# Fitting a minibinder to a nucleotidyltransferase family protein

The site on this target, a nucleotidyltransferase family protein from the Terrabacteria group, posed a problem of mixed chemistry. Exposed leucines and a methionine lay between an acidic cluster and a polar stretch bearing an arginine. A binder had to cover the nonpolar surface while leaving the nearby charges paired or in water.

Target sequence: MSMIQAGLNTFPTPNLEVLKSLPWKSFCHRWHIAELAVFGSILRDDFSATSDIDILVTFESDARQSLMTLARIKHELEDMTGREIDILTRPSIEQSHNTARKRNILESAKAIYVV

Starting minibinder, 91 residues: DEEARRLLAELKSIDYNMTRSEVKALFEVVIEIGRRVIRERSGEKTERLRRRINKITEKFSEDEDDDDISRYKILIRILRLKLAIEEIANQ

All structures and outcomes here were predicted by a model and remain unverified by experiment. Each variant was built on, and compared with, the best design so far, called the baseline. Mutated residues always belong to the binder.

## Asp65→Lys and Leu83→His

Asp65, in a loop, had no stable contact, while Leu83 on helix 4 lay against target Met68, Ala71 and Arg72. With both mutations introduced, the predicted verdict for binding was impairment. Lys65 found no partner, and His83 only grazed target His75, suggesting that lost nonpolar packing was the cost.

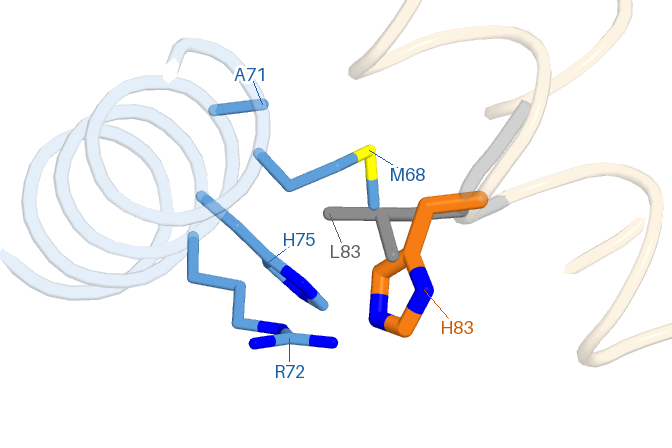
Leu83→His beside target Met68, Ala71, Arg72 and His75, with the old side chain gray, the new one orange and target residues blue. In every panel, a dashed line is a polar contact in that particular model; the text goes by what most predictions agree on, which may be fewer bonds.

## Lys12→Asp and Tyr72→Phe

Lys12 on helix 1 made no lasting contact. Tyr72 on helix 4 touched target Leu67, Leu88 and Ser92 and hydrogen-bonded to Thr89. Applied to this binder, the pair was predicted to benefit binding, and it became the baseline.

Phe72 gave up the hydrogen bond but added target Leu70 to its packing, and Asp12 reached target Met68. A ring without a hydroxyl may have suited the leucine-rich patch better, though either mutation could have contributed.

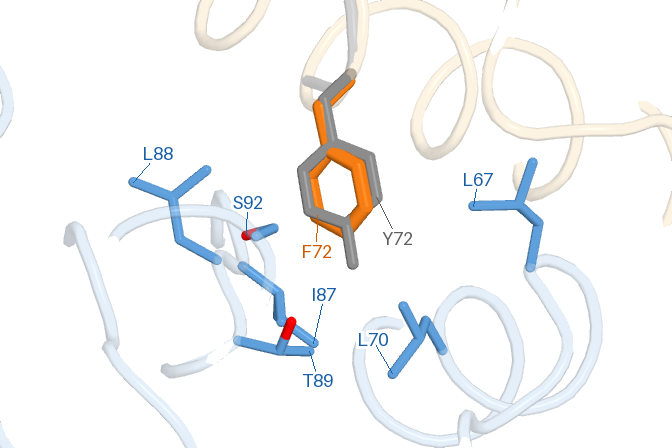
Tyr72→Phe among target Leu67, Leu70, Leu88, Thr89 and Ser92.

## Leu75→Phe and Lys82→Asp

On helix 4, Leu75 rested on target Leu67, and Lys82 on target Met68. The variant's predicted affinity came out behind the baseline. Phe75 held no stable contact, and Asp82 merely brushed the methionine. The ring probably fitted poorly, while aspartate lacked lysine's long hydrocarbon stem.

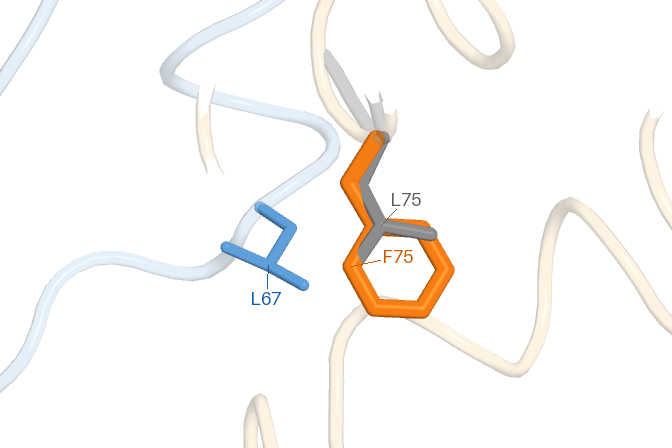
Leu75→Phe beside target Leu67.

## Ile69→Val and Leu83→Arg

Ile69, early in helix 4, sat among target Leu88, Ile93, Ser96 and Arg101, while Leu83 covered target Met68, Ala71 and Arg72. As a result of these mutations, much predicted affinity was lost. The model could not place the binder reliably, so contacts offered no explanation.

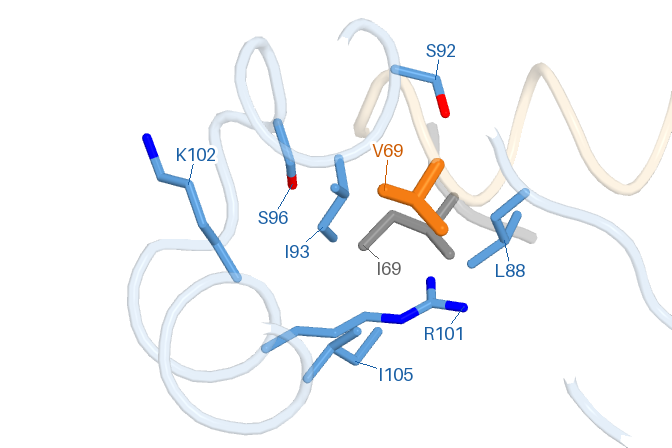
Ile69→Val near target Leu88, Ile93, Ser96 and Arg101.

## Ile14→Thr, Asp15→Pro and Asp68→Pro

Loop residue Ile14 touched target Leu67, which Asp15 only skimmed. Asp68, at the start of helix 4, hydrogen-bonded to target Ser96 and the His97 backbone. Considered together, these mutations tended to improve modelled binding, and all were carried forward.

Thr14 and Pro15 behaved like their predecessors. Pro68 lay against target Gln95, Ser96 and His97, and binder Asp67 moved its hydrogen bond from target Asn98 to Ser96. Proline restricts the backbone and often suits a helix's first turn, so stiffening may have helped, although no mutation was tested alone.

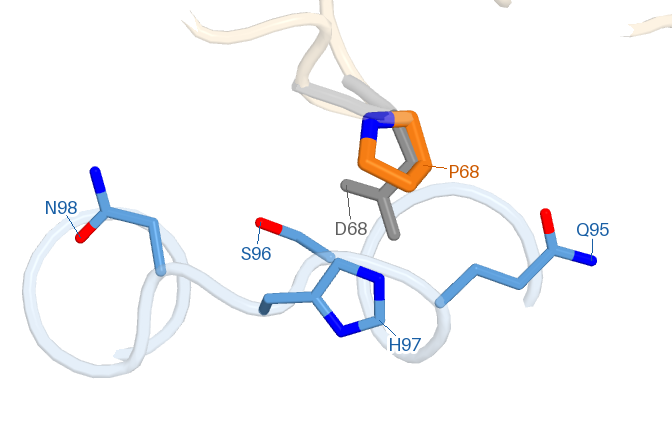
Asp68→Pro beside target Gln95, Ser96, His97 and Asn98.

## Ser70→Ala, Phe72→Trp and Arg80→Ser

Along helix 4, Ser70 hydrogen-bonded to target Arg101 and Phe72 occupied the leucine patch. Arg80 lay across target Lys74 and His75, with a salt bridge to Glu78. Once these mutations were introduced, the computed verdict was severe impairment.

Ala70 lost its contact, and Ser80 hydrogen-bonded to target His75 but could not replace the salt bridge. Trp72 kept the ring's packing and added a hydrogen bond to the target Ile87 backbone. The lost polar pairings or the bulkier ring may have outweighed the new bonds.

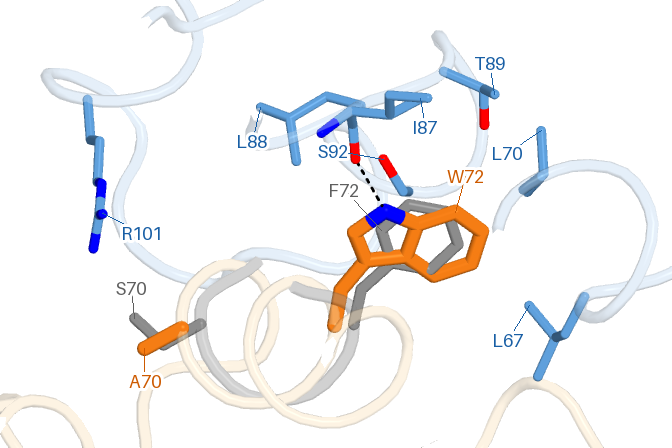
Phe72→Trp and Ser70→Ala with target Leu67, Leu70, Ile87, Leu88 and Arg101.

## Asp67→Lys and Leu83→Phe

Loop residue Asp67 bonded to target Ser96 and paired with Arg101, while Leu83 sat on target Met68, Ala71 and Arg72. These mutations were predicted to be highly detrimental to binding. No trustworthy arrangement emerged, leaving charge repulsion at Lys67 and crowding at Phe83 as conjectures.

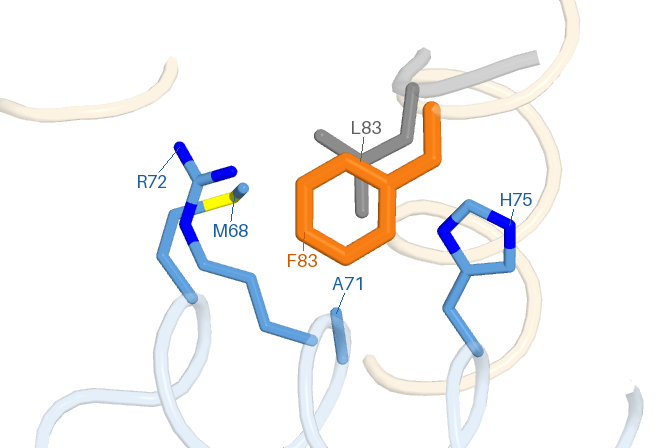
Leu83→Phe, laid onto the earlier design's pose, near target Met68, Ala71, Arg72 and His75.

## Pro68→His, Arg77→His and Lys82→Leu

Pro68 touched target Gln95, Ser96 and His97, and Lys82 touched target Met68. Arg77, midway along helix 4, formed salt bridges with target Asp52, Glu84 and Asp86. Set against the baseline, the variant's computed affinity fell behind.

His68 shifted to target Ser92 and Gln95, and Leu82 lost contact. His77 hydrogen-bonded to target Glu84 and Asp86, but a mostly neutral ring was probably a poor substitute for arginine amid these acids.

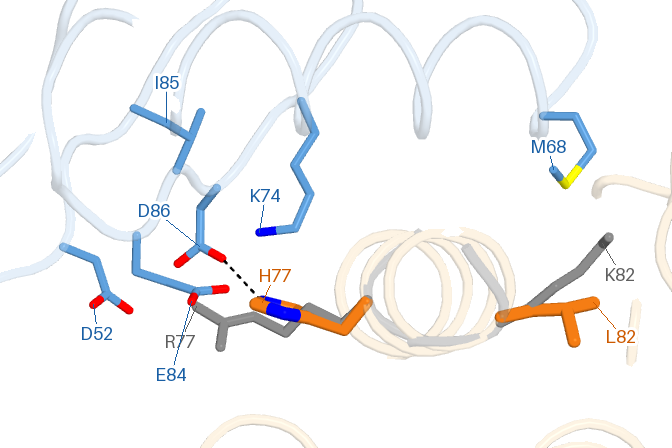
Arg77→His and Lys82→Leu with target Asp52, Met68, Glu84 and Asp86.

## Leu75→Glu and Leu79→Tyr

Both helix 4 leucines touched target Leu67, and Leu79 also met target Met68. As a result of the mutations, predicted affinity was lost. The new side chains kept those partners, but binder Thr14 and Phe72 slipped off target Leu67. Added charge and bulk may have disturbed the packing around it.

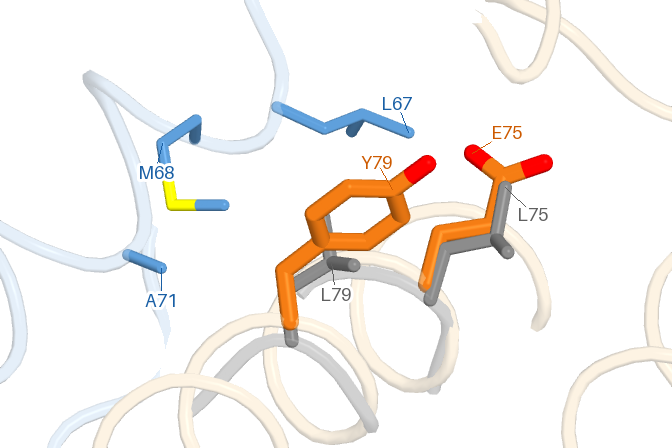
Leu79→Tyr and Leu75→Glu beside target Leu67, Met68 and Ala71.

## Ile76→Leu and Lys82→Glu

Ile76, central in helix 4, met target Leu70, Ala71 and Lys74, while Lys82 leaned on target Met68. Taken together, the mutations tended to worsen modelled binding. Leu76 touched target Leu67, Leu70 and Ile87 instead, and Glu82 disengaged. Leucine branches farther from the backbone than isoleucine, so shape may have mattered alongside the lost methionine contact.

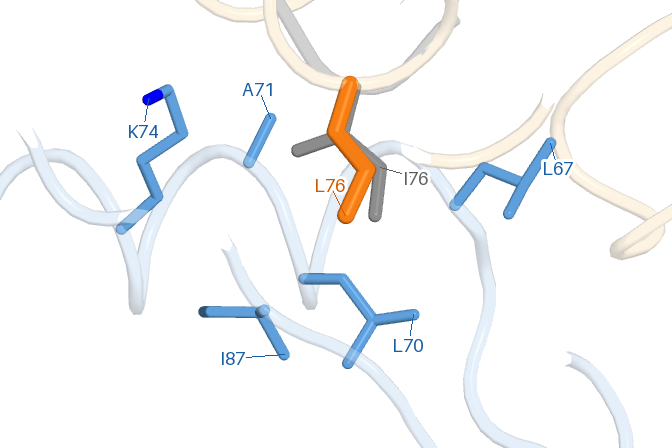
Ile76→Leu among target Leu67, Leu70, Ala71, Lys74 and Ile87.

## Ile69→Gly, Lys73→Tyr and Leu79→Ser

Ile69 nestled by target Leu88 and Ile93, and Leu79 by target Leu67 and Met68. Between them on helix 4, Lys73 formed a salt bridge with target Asp54. With these mutations in place, the predicted verdict was impairment.

Gly69 scarcely reached the target, Tyr73 traded the salt bridge for a hydrogen bond to target Asp86, and Ser79 retained only target Leu67. New backbone hydrogen bonds from binder Leu11 to target Leu67 and Met68 apparently did not repay these losses.

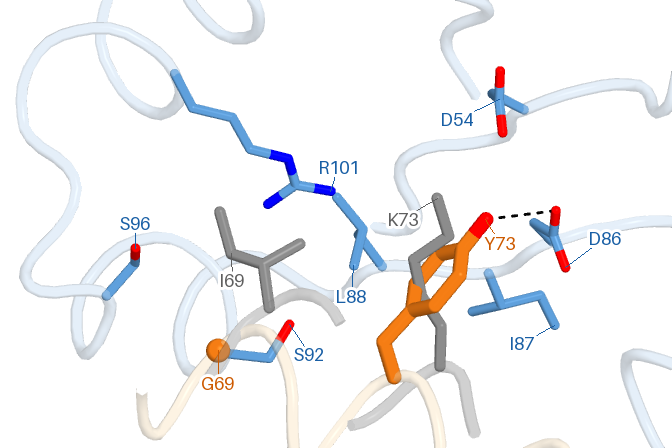
Lys73→Tyr and Ile69→Gly with target Asp54, Asp86, Leu88, Ser92 and Ser96.

## Arg52→Asn, Ile69→Val and Ser70→Asn

Arg52 on helix 3 paired with target Glu78 and Glu84, while Ile69 and Ser70 both met target Arg101. The variant's predicted affinity came out about even with the baseline, which was retained.

Asn52 lost the salt bridges but also removed a like charge near target Lys74, perhaps an even trade. Val69 kept most of its packing, and Asn70 preserved the hydrogen bond. This tolerance of valine pointed to Leu83→Arg as the likelier cause of the earlier large loss.

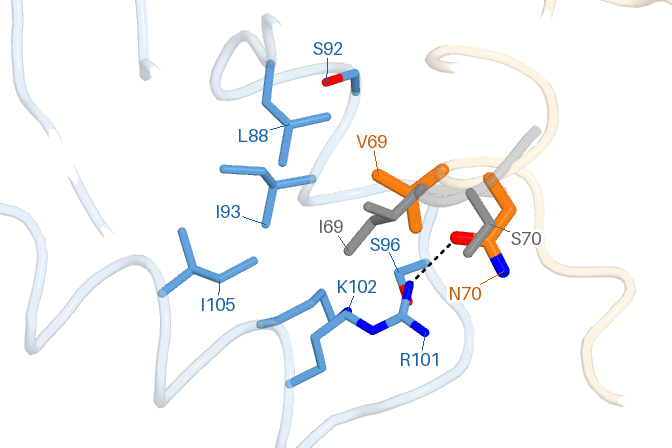
Ile69→Val and Ser70→Asn near target Leu88, Ile93, Ser96 and Arg101.

## Phe72→Leu and Ile76→His

Phe72 spanned target Leu67, Leu70, Leu88 and Ser92, and Ile76 met target Leu70, Ala71 and Lys74. These mutations resulted in a large loss of computed affinity. Leu72 kept only the serine, while His76 touched target Leu70 and hydrogen-bonded to the Ile87 backbone. That bond probably could not offset uncovering the leucines and burying a polar ring.

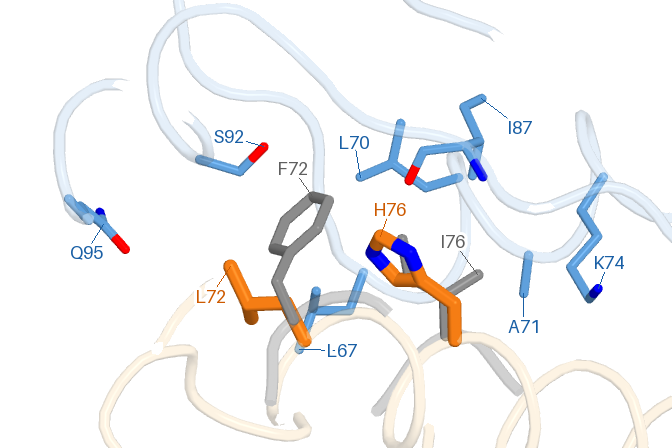
Ile76→His and Phe72→Leu among target Leu67, Leu70, Ile87 and Ser92.

## Leu11→Met, Tyr16→His and Ile76→Val

Leu11 on helix 1 grazed target Met68, loop residue Tyr16 lay along target Arg64, Gln65 and Leu67, and Ile76 met target Leu70, Ala71 and Lys74. Considered as a set, the mutations tended to leave modelled binding alone, and they were not kept.

Met11 remained marginal, and His16 preserved tyrosine's hydrogen bond to the target Gln65 backbone. Val76 touched only target Leu70, but its nonpolar, isoleucine-like branching may have sufficed.

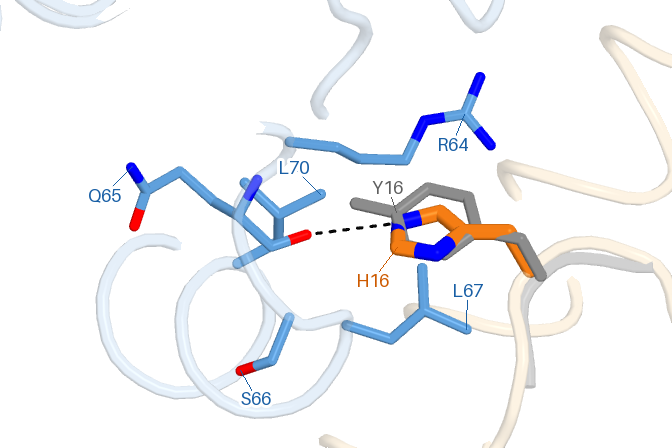
Tyr16→His beside target Arg64, Gln65 and Leu67.

## Phe72→Leu, Lys82→Arg and Leu83→His

Phe72 covered the leucine patch, while Lys82 and Leu83 shared target Met68. When the mutations were introduced, the predicted verdict was heavy impairment. Leu72 and Arg82 made only glancing contacts, and His83 had no stable partner. Loosening helix 4 near both ends was the likely cause.

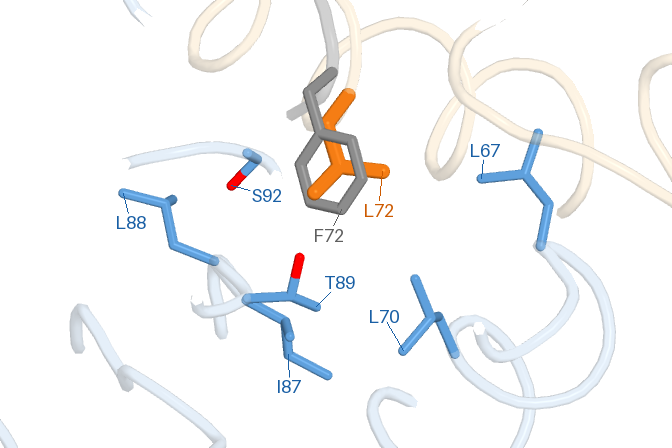
Phe72→Leu among target Leu67, Leu70, Leu88 and Ser92.

## Phe72→Pro, Lys73→Pro and Lys82→Pro

Phe72 sat on the target's leucines, Lys73 paired with target Asp54, and Lys82 touched target Met68. Applied here, the prolines were predicted to be very detrimental to binding. The model found no dependable placement. Proline lacks the backbone hydrogen needed inside a helix, so helix 4 was probably disrupted.

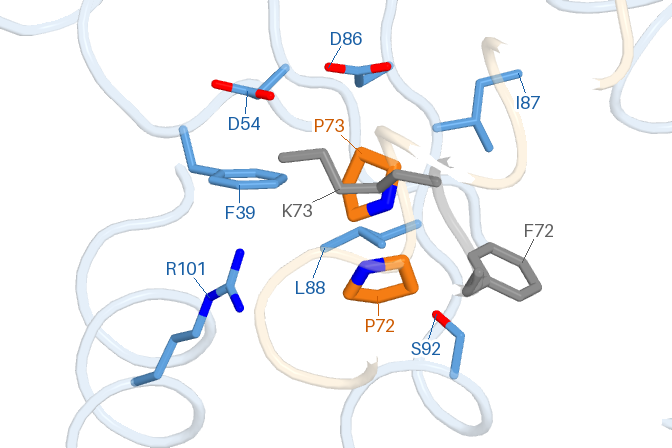
Phe72→Pro and Lys73→Pro, laid onto the earlier design's pose, near target Asp54, Asp86 and Leu88.

## Lys59→His and Ile76→Phe

Lys59 on helix 3 skimmed target Asp52 and Asp86, whereas Ile76 pressed against target Leu70, Ala71 and Lys74. The variant's expected affinity came out far behind the baseline. Its placement was too uncertain for contacts to be read, though a large ring at the centre may have held the proteins apart.

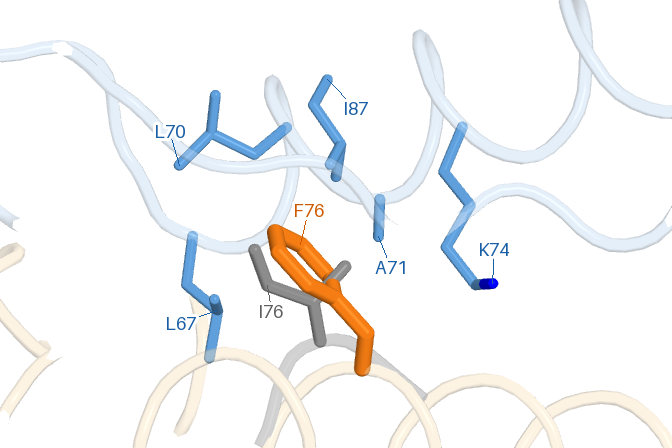
Ile76→Phe near target Leu70, Ala71, Lys74 and Ile87.

## Leu11→Met, Lys55→Arg and Ser70→Glu

Leu11 brushed target Met68, Lys55 on helix 3 paired with target Asp52, and Ser70 bonded to target Arg101. As a result of the mutations, predicted affinity was neither clearly gained nor lost, and the baseline stood.

Met11 changed little, Arg55 switched to target Glu84, and Glu70 formed a salt bridge with target Arg101. The new pairing may only have repaid the cost of stripping water from its charges.

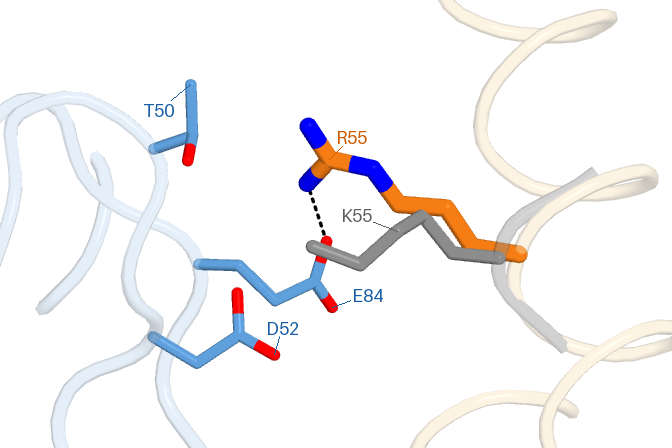
Lys55→Arg near target Thr50, Asp52 and Glu84.

## Tyr16→Leu and Ile76→Thr

Tyr16 held target Arg64, Gln65 and Leu67, and Ile76 met target Leu70, Ala71 and Lys74. This pair of mutations tended to worsen modelled binding. Leu16 kept only target Leu67 and lost the hydrogen bond, while Thr76 made faint contacts. Threonine resembles the tolerated valine in shape, so its polarity may have contributed.

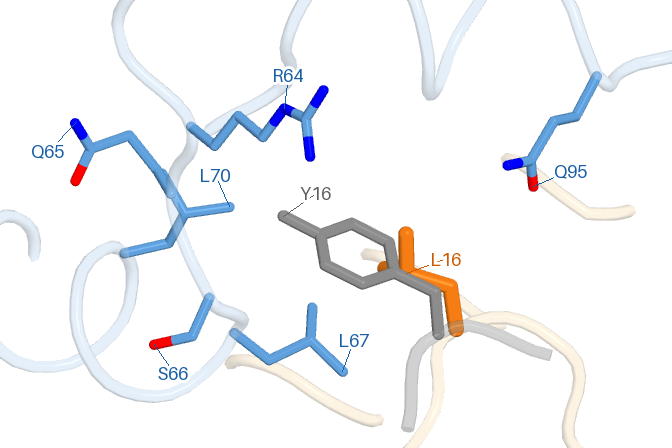
Tyr16→Leu beside target Arg64, Gln65 and Leu67.

## The final design and what the target wanted

The best design carried Lys12→Asp, Ile14→Thr, Asp15→Pro, Asp68→Pro and Tyr72→Phe. It was predicted to bind far better than the start, with a confidently modelled interface.

Final sequence: DEEARRLLAELDSTPYNMTRSEVKALFEVVIEIGRRVIRERSGEKTERLRRRINKITEKFSEDEDDDPISRFKILIRILRLKLAIEEIANQ

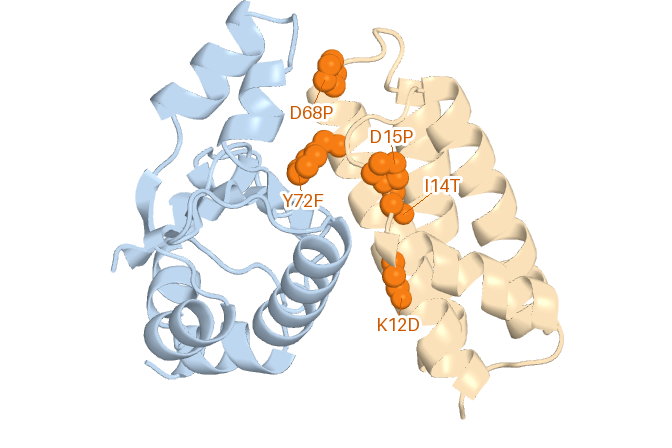
The final complex, with the target pale blue, the binder pale orange and side chains that differ from the start as orange spheres.

Because mutations came in groups, preferences at single positions remained inferences. The predictions favored a nonpolar face on binder helix 4: phenylalanine at 72 over the target's leucines, isoleucine or valine at 69 and 76, and leucines at 75, 79 and 83 around target Leu67 and Met68, supported by the stem of binder Lys82.

Around that face, they favored binder Lys73, Arg77 and Arg80 opposite the target's acids, and binder Asp67 with a hydrogen-bond acceptor at 70 opposite target Arg101. Proline suited binder position 68, and a hydrogen-bonding ring suited position 16. They disfavored proline inside helix 4, bulky or polar residues at 76 and 83, and leucine at 72, and they did not reward new hydrogen bonds bought at the expense of central packing.